# Shaping an antibody against the protein component of ribonuclease P

The target is the *Caldanaerobius* protein component of ribonuclease P, the enzyme that trims precursor tRNAs.

Target sequence: MLHTIRLKRSDDFKNVFENGRYLSNEYFVVYYFKNGLNYNRVGFSSSKRIGKKVRRNRAKRLLKEVYRINEENIKKGYDIVLIARDGIFEVDFYKLQETFILTLKRGNLIAD

The binding site combines a patch of β-strands with neighboring loops and helices rich in lysine and arginine. The binder is an antibody Fv, numbered sequentially along each chain.

Starting heavy and light chains: VH: DVQLQESGPGLVKPSQSLSLTCTVTGYSITRVYYWNWIRQFPGNELEWMGYIYDTGRTSYNPSLKSRISITRDTSKNQFFLQLNPVTTEDTATYYCARAGILDSIFDYWGQGTLVTVSA VL: DIKMTQSPSLMSASPGEKVTMTCSASSSSDALYWYQQKPRSSPKPWIYLASKLASGVPARFSGSGSGTSYSLTISSMEAEDAATYYCQQLEDNLTTFGAGTKLEIK

Folding the sequences together gives this model.
């Protein structure tokens, strides 16, 4: 069974944005909403402020990578949307991952 | 329910400082959005001046960078424009506006406040 | 370094006519937006990401274009459509507006 599946429908994104909680920093925003399932659904987006489509896709790929690497440590039962911000290219992957873990800890999204 | 309202002096003398306040109701300025100042000149041309966003970081139009400062008071849910020094060319209607993080459209605007710079 | 050119600066249309106005940018971007402004009012979001209608915008409006060339079309002019329309581009964290197209009813 997959630990996480992709959230793709606009209505699902809208629900997380309207009804979820969020945490932010200069690299990304995380929205999260308890979904009542026994698994997570994750969506990835990028700010238009990042620039052209090629750069926006690279930014999304960084967030997909950091999520995938840390997926086992994330609590189940959440719809999660990660939005890349223009600052994401100002740090290396190690710093991005550290910030991701700390941010999710503040949201109580990290399993003990 | 989101409303933005500009306030401040309508008349400023050349070489002095222009100070405006945007009061936001119905939404916290610490939530994930960009909080902007935009002005419209007497000939109806629009100019983006800059923003402050939810983390407190600012970005300014390069044409104004030496003269502009945008700040906030999160306890009052307000953000501010300082433009110093001003000239008669700074006469305009000043708007505050909110832009989204994903698509960056300006979805809510204040009513605007006219500032005249004259001796 | 983005320059936005809107054409025409002023136009008139009779009720029922098709209206098309254009917006050209000196630099390519897919983050292009349109606003409607009526006298003594602030601009309103109208079309975002070149072609998506904002909430409450009548279906007779459409947006199209890509790269450096964009247009706003009204399939059948109505009196309430008389307004000034601004395009806006976002590129490299810089927001730039066109000079506007004033649309009048005949």
């Amino acid at each position: 069974m997959l630990h996480t599946i992709r959230l793709k429908r606009s209505d699902d994104f809208k629900n997380v944005f309207e009804n979820g909680r969020y945490l932010s920093n200069e690299y990304f925003v995380v929205y999260y909403f308890k979904n009542g399932l026994n698994y997570n659904r994750v969506g990835f987006s990028s700010s238009k402020r990042i620039g052209k489509k090629v750069r926006r896709n690279r930014a999304k790929r960084l967030l997909k990578e950091v999520y995938r690497i840390n997926e086992e440590n994330i609590k189940k039962g959440y719809d999660i949307v990660l939005i890349a911000r223009d600052g994401i290219f100002e740090v290396d992957f190690y710093k991005l991952q550290e910030t991701f873990i700390l941010t999710l800890k503040r949201g109580n999204l990290i399993a003990d | 329910d989101v409303q933005l309202q500009e306030s401040g002096p309508g008349l400023v003398k050349p070489s002095q400082s222009l100070s405006l306040t945007c009061t936001v109701t119905g939404y916290s300025i610490t939530r994930v959005y960009y909080w902007n100042w935009i002005r419209q000149f007497p000939g109806n041309e629009l100019e983006w001046m800059g923003y402050i966003y939810d983390t407190g970081r600012t970005s300014y139009n390069p044409s104004l960078k030496s003269r502009i400062s945008i700040t906030r008071d999160t306890s009052k849910n307000q953000f501010f424009l300082q433009l110093n020094p001003v000239t008669t060319e700074d006469t305009a209607t000043y708007y505050c506006a909110r832009a989204g993080i994903l698509d960056s459209i300006f979805d809510y605007w204040g009513q605007g406040t006219l500032v005249t710079v004259s001796a | 370094d983005i320059k936005m050119t809107q054409s025409p600066s002023l136009m008139s249309a009779s009720p029922g006519e098709k209206v098309t106005m254009t917006c050209s940018a000196s630099s390519s971007s897919d983050a292009l937006y349109w606003y409607q402004q009526k006298p003594r009012s602030s601009p309103k979001p109208w079309i975002y990401l070149a072609s998506k209608l904002a909430s409450g915008v009548p279906a007779r409006f459409s947006g199209s274009g890509s790269g450096t060339s964009y247009s706003l079309t009204i399939s059948s002019m109505e009196a309430e459509d008389a307004a000034t329309y601004y395009c806006q581009q976002l590129e490299d964290n810089l927001t730039t507006f066109g000079a506007g197209t004033k649309l009048e009813i005949k």

All structures and outcomes here are computed predictions, untested by experiment. Each design is compared with the template, the best design so far.

## The light-chain edge and the strand patch

Light Asp30 forms a salt bridge with target Arg56. Is tryptophan in its place likely to hurt the interaction?

Yes, predicted binding suffers, so aspartate stays. Tryptophan lies against target Gly51 and Lys52 and hydrogen-bonds to the backbone of Lys48 and Gly51, but this apparently cannot replace the charge pair.

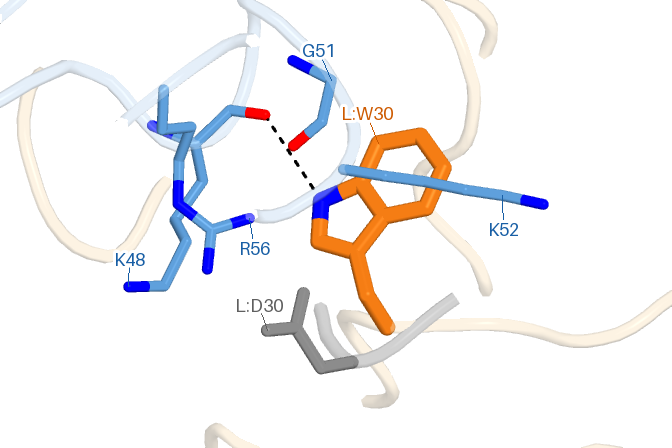
Tryptophan (orange) in place of light Asp30 (gray), with target Lys48, Gly51, Lys52 and Arg56 (blue). Each close-up shows one of several predicted models, with close polar atoms joined by dashes; the text follows the consensus of the predictions, so the two can differ.

Light Leu49 rests against target Lys48. Does isoleucine in its place improve binding?

No, predicted binding is about the same, and leucine is kept. Isoleucine only grazes the lysine, suggesting that this contact contributes little.

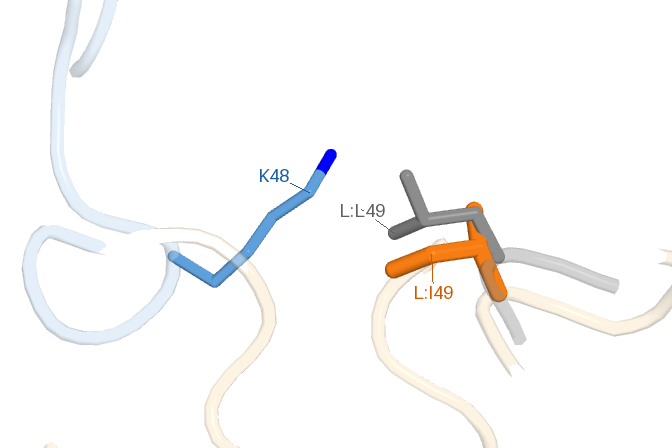
Isoleucine in place of light Leu49, with target Lys48.

Heavy Val32 sits against target Tyr22 and Val29. Does asparagine in its place damage binding?

It does in the model, and valine stays. Asparagine touches the same residues, while heavy Ile101 loses contact with target Ile83. A polar amide probably suits this hydrophobic patch poorly.

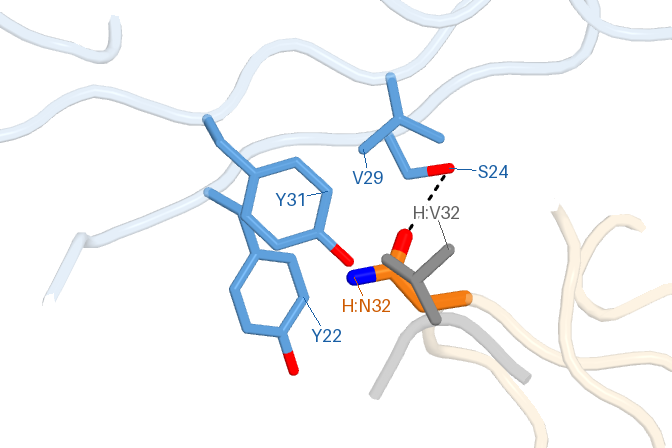
Asparagine in place of heavy Val32, with target Tyr22, Ser24, Val29 and Tyr31.

Heavy Asp54 hydrogen-bonds to target Ser24 and pairs with Arg85; light Asn93 hydrogen-bonds to target Arg49. Are tryptophan in place of Asp54 and threonine in place of Asn93 likely to hurt?

Yes, predicted binding is far worse, and both are dropped. The model cannot place the antibody reliably, so there are no new contacts to read. Trading a charged anchor for a bulky ring is a plausible cause, but neither substitution is tested alone.

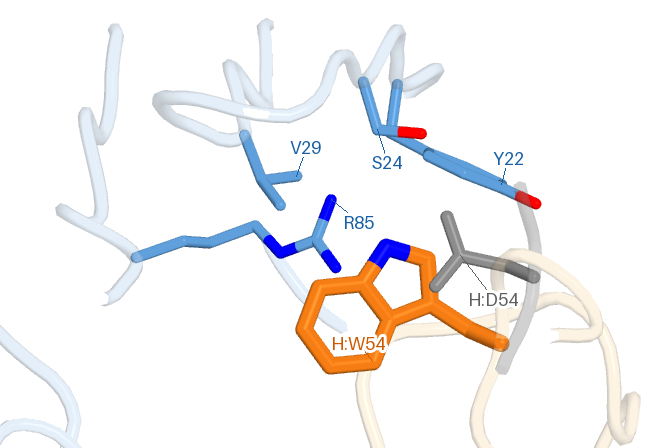
Tryptophan in place of heavy Asp54, with target Tyr22, Ser24, Val29 and Arg85.

## The basic stretch and the third loops

Light Thr95, in CDR-L3, has no consistent target contact. Does aspartate in its place represent an improvement?

Yes, predicted binding improves, and this design becomes the template. Aspartate forms a salt bridge with target Arg49, probably helping by giving a charged partner to an arginine already held by tyrosines and a leucine.

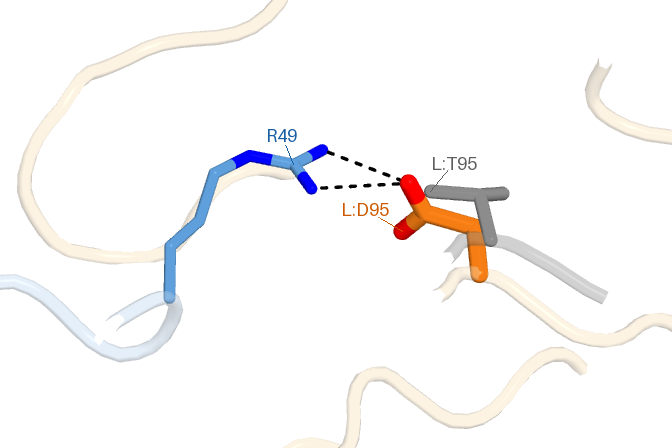
Aspartate in place of light Thr95, with target Arg49.

Light Leu90 lies against target Lys48 and Arg49. Does tyrosine in its place damage binding?

It does, severely in the prediction, so leucine stays. Tyrosine keeps both contacts and hydrogen-bonds to the Arg49 backbone, but light Asn93 loses its bond to that arginine and heavy-chain contacts with target Tyr22 and Val29 are disturbed. The larger ring may shift the whole fit.

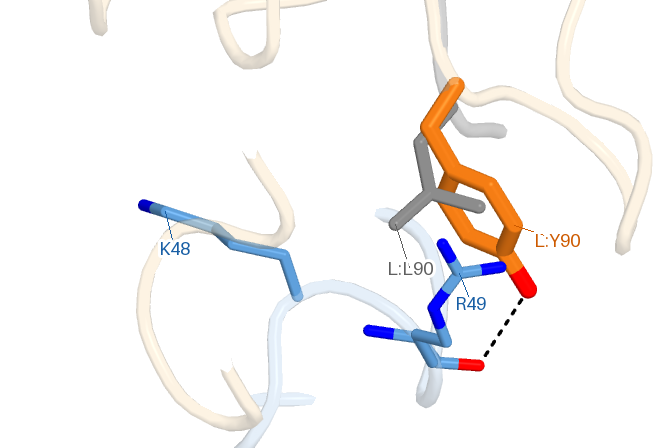
Tyrosine in place of light Leu90, with target Lys48 and Arg49.

Heavy Arg31 touches and hydrogen-bonds to target Tyr22. Heavy Ile101 contacts target Val29, Ile83 and Arg85, and its backbone bonds to Ser47. Are valine in place of Arg31 and asparagine in place of Ile101 likely to hurt?

Yes, predicted binding worsens, and neither is kept. Valine touches Tyr22 without the hydrogen bond. Asparagine retains the Ser47 bond and gains one to Arg85, but gives up the hydrophobic packing. Either loss could be responsible.

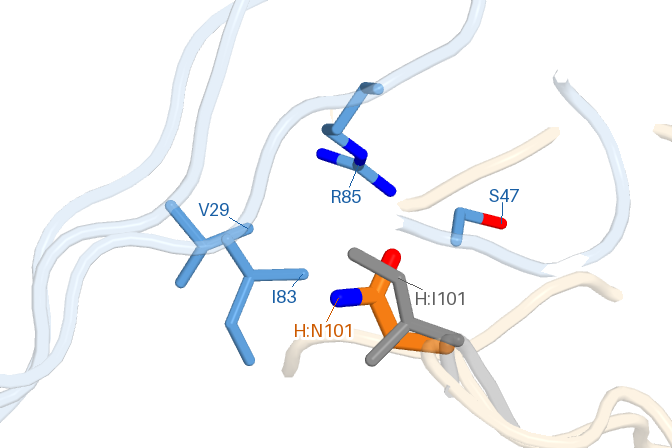
Asparagine in place of heavy Ile101, with target Val29, Ser47, Ile83 and Arg85.

Light Ala31 grazes target Lys48, and light Asp92 skims the target from Arg49 to Lys52. Do threonine in place of Ala31 and glutamate in place of Asp92 improve binding?

Yes, the model favors the pair, and both enter the template. Threonine settles against Lys48, while glutamate remains loosely engaged, now reaching toward target Arg55. Light Asn93 gains a hydrogen bond to target Asp86, although heavy Arg31 lets go of Tyr22. A closer light-chain fit may explain the gain, but the credit cannot be divided.

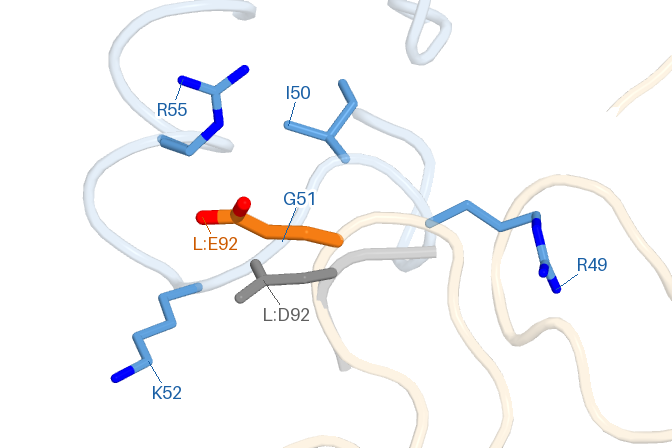
Glutamate in place of light Asp92, with target Arg49, Ile50, Gly51, Lys52 and Arg55.

Light Glu91 touches target Lys52, without a salt bridge in this template. Does aspartate in its place damage binding?

It doesn't; predicted binding improves, and aspartate joins the template. It forms the salt bridge, perhaps because the shorter side chain positions its charge better. Heavy Ser104 also settles against target Arg49, and light Glu92 against Arg55.

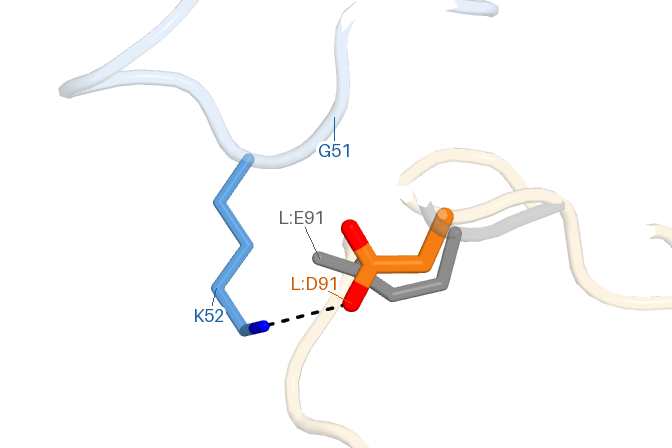
Aspartate in place of light Glu91, with target Gly51 and Lys52.

Heavy Ser104 now touches target Arg49, while light Leu32 has no lasting target contact. Are glycine in place of Ser104 and phenylalanine in place of Leu32 likely to hurt?

No, the predicted interaction stays about the same, and the template stands. Neither new residue engages the target consistently. The serine contact seems dispensable, unless the substitutions offset each other.

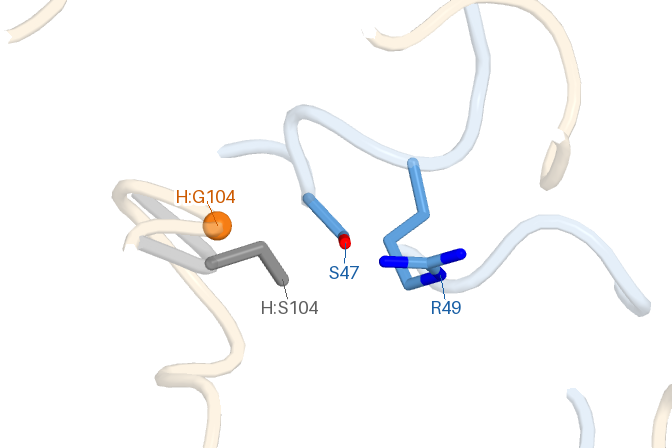
Glycine in place of heavy Ser104, with target Ser47 and Arg49.

## The heavy-chain surface and the Lys52 contact

Heavy Tyr53 lies against target Arg85. Does glutamine in its place represent an improvement?

No, the model shows a regression, so tyrosine stays. Glutamine hydrogen-bonds to Arg85, but a neutral, flexible amide may be a poor trade for a broad ring against the arginine.

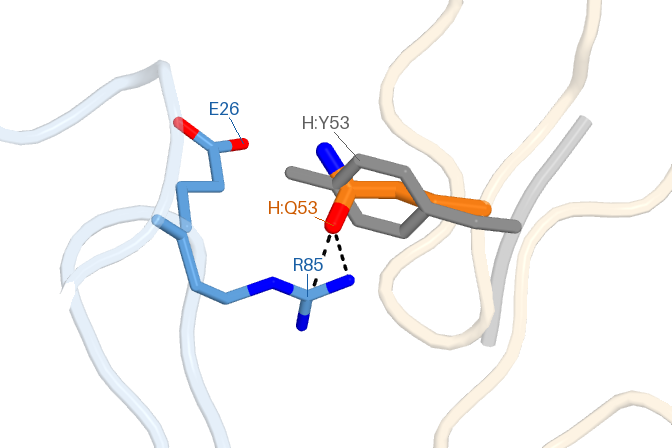
Glutamine in place of heavy Tyr53, with target Glu26 and Arg85.

Heavy Leu102 nestles against target Phe17 and Ile83 and shares a backbone hydrogen bond with Lys48. Does asparagine in its place damage binding?

It does; predicted binding suffers, and leucine is retained. Asparagine keeps the backbone bond and adds a bond to target Ser45, but loses both hydrophobic contacts. Leaving that greasy surface uncovered is the likely cost.

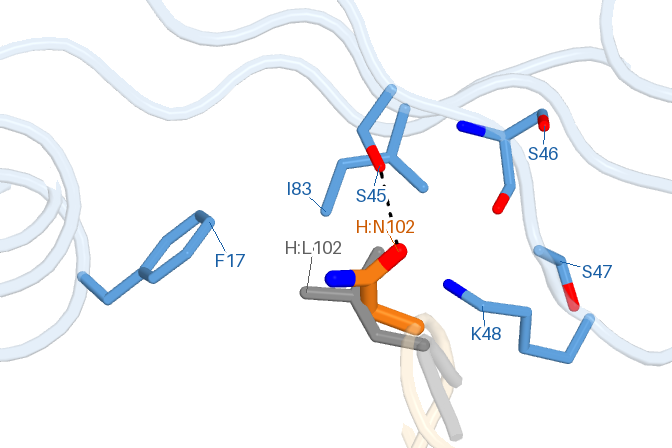
Asparagine in place of heavy Leu102, with target Phe17, Ser45, Ser46, Ser47, Lys48 and Ile83.

Heavy Ala99, in CDR-H3, makes no regular contact with the target. Is serine in its place likely to hurt?

Yes, predicted binding declines, so alanine stays. Serine does not engage the target either, but heavy Leu102 loses its backbone bond to target Lys48 and other contacts rearrange. The effect is presumably indirect, through the shape of the loop.

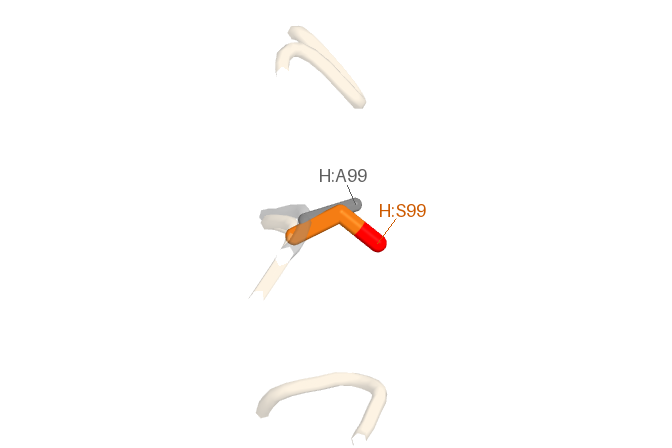
Serine in place of heavy Ala99, with no target residue near enough to draw.

Light Asp91 holds target Lys52 through packing and a salt bridge. Does serine in its place improve binding?

No, it is a predicted regression, and aspartate remains. Serine loses the lysine, and neighboring light Glu92 slips off target Arg55. Alongside the glutamate comparison, this suggests that both charge and length matter here.

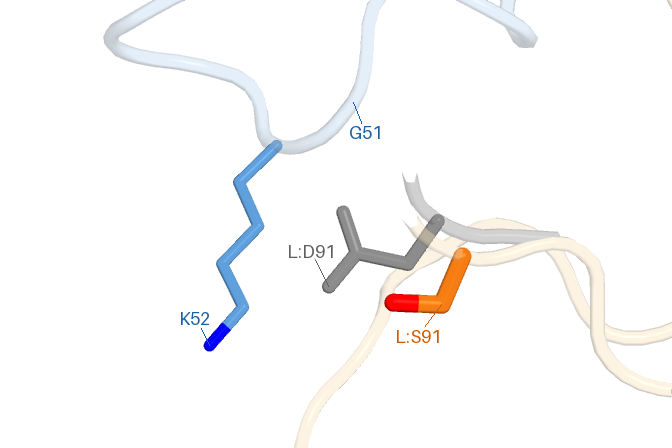
Serine in place of light Asp91, with target Gly51 and Lys52.

Heavy Val32 still rests on target Tyr22 and Val29. Does tryptophan in its place damage binding?

It does, by a large predicted margin, and is discarded. Tryptophan touches target Tyr22, Tyr31 and Ile83 and hydrogen-bonds to Tyr31, but leaves Val29, while heavy Tyr34 loses its bond to target Arg85. Given the asparagine result too, this spot seems to need something both small and nonpolar.

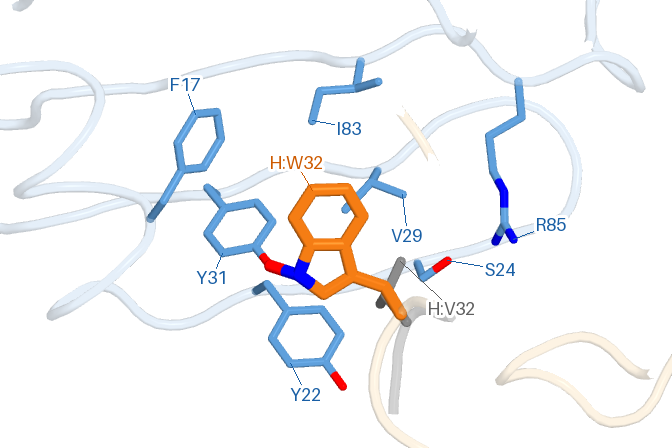
Tryptophan in place of heavy Val32, with target Phe17, Tyr22, Ser24, Val29, Tyr31, Ile83 and Arg85.

Heavy Tyr53 leans on target Arg85, and light Ala50 has no persistent target contact. Are aspartate in place of Tyr53 and isoleucine in place of Ala50 likely to hurt?

No, predicted binding is roughly unchanged, and neither is adopted. Aspartate forms a salt bridge with Arg85, while isoleucine stays out of contact. Charge may compensate for the lost ring as neutral glutamine does not, though the second substitution clouds that comparison.

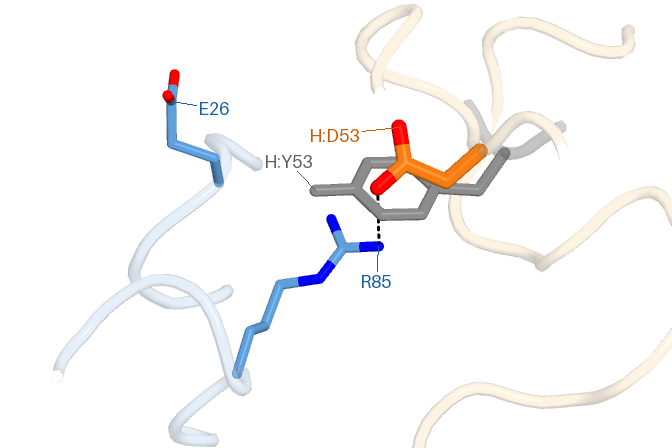
Aspartate in place of heavy Tyr53, with target Glu26 and Arg85.

## What this target wants

The best design carries four light-chain substitutions: threonine in place of Ala31, aspartate in place of Glu91, glutamate in place of Asp92 and aspartate in place of Thr95. It is predicted to bind far better than the starting antibody, with a confidently modelled interface.

Final heavy and light chains: VH: DVQLQESGPGLVKPSQSLSLTCTVTGYSITRVYYWNWIRQFPGNELEWMGYIYDTGRTSYNPSLKSRISITRDTSKNQFFLQLNPVTTEDTATYYCARAGILDSIFDYWGQGTLVTVSA VL: DIKMTQSPSLMSASPGEKVTMTCSASSSSDTLYWYQQKPRSSPKPWIYLASKLASGVPARFSGSGSGTSYSLTISSMEAEDAATYYCQQLDENLDTFGAGTKLEIK

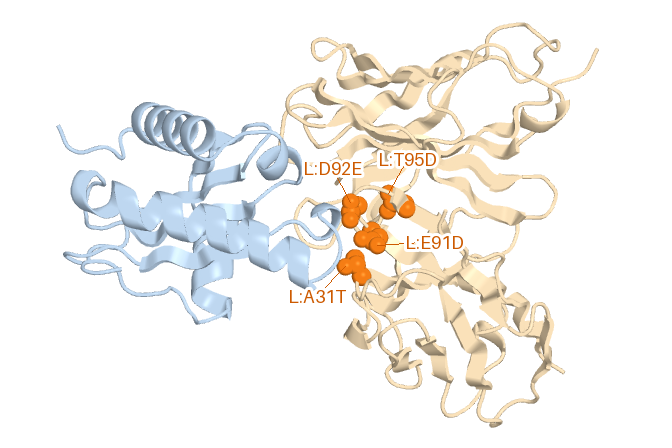
The final complex, with the target pale blue, the binder pale orange and the side chains that differ from the start as orange spheres.

Along the basic stretch, the predictions favor short acidic side chains: light Asp30, Asp91 and Asp95 pair with target Arg56, Lys52 and Arg49, respectively. Light Leu90 fits against target Lys48 and Arg49, and light Thr31 and Glu92 are favored as a pair.

On the hydrophobic patch, they favor aliphatic residues: heavy Val32 against target Tyr22 and Val29, and heavy Leu102 against target Phe17 and Ile83, probably supported by heavy Ile101 and, indirectly, Ala99. Target Arg85 appears to suit a ring or an acid at heavy position 53, alongside heavy Asp54.

The predictions argue against large rings at heavy position 32 and light position 90, polar amides on the hydrophobic patch, and giving up salt bridges. A new hydrogen bond repeatedly fails to make up for lost packing or charge pairing.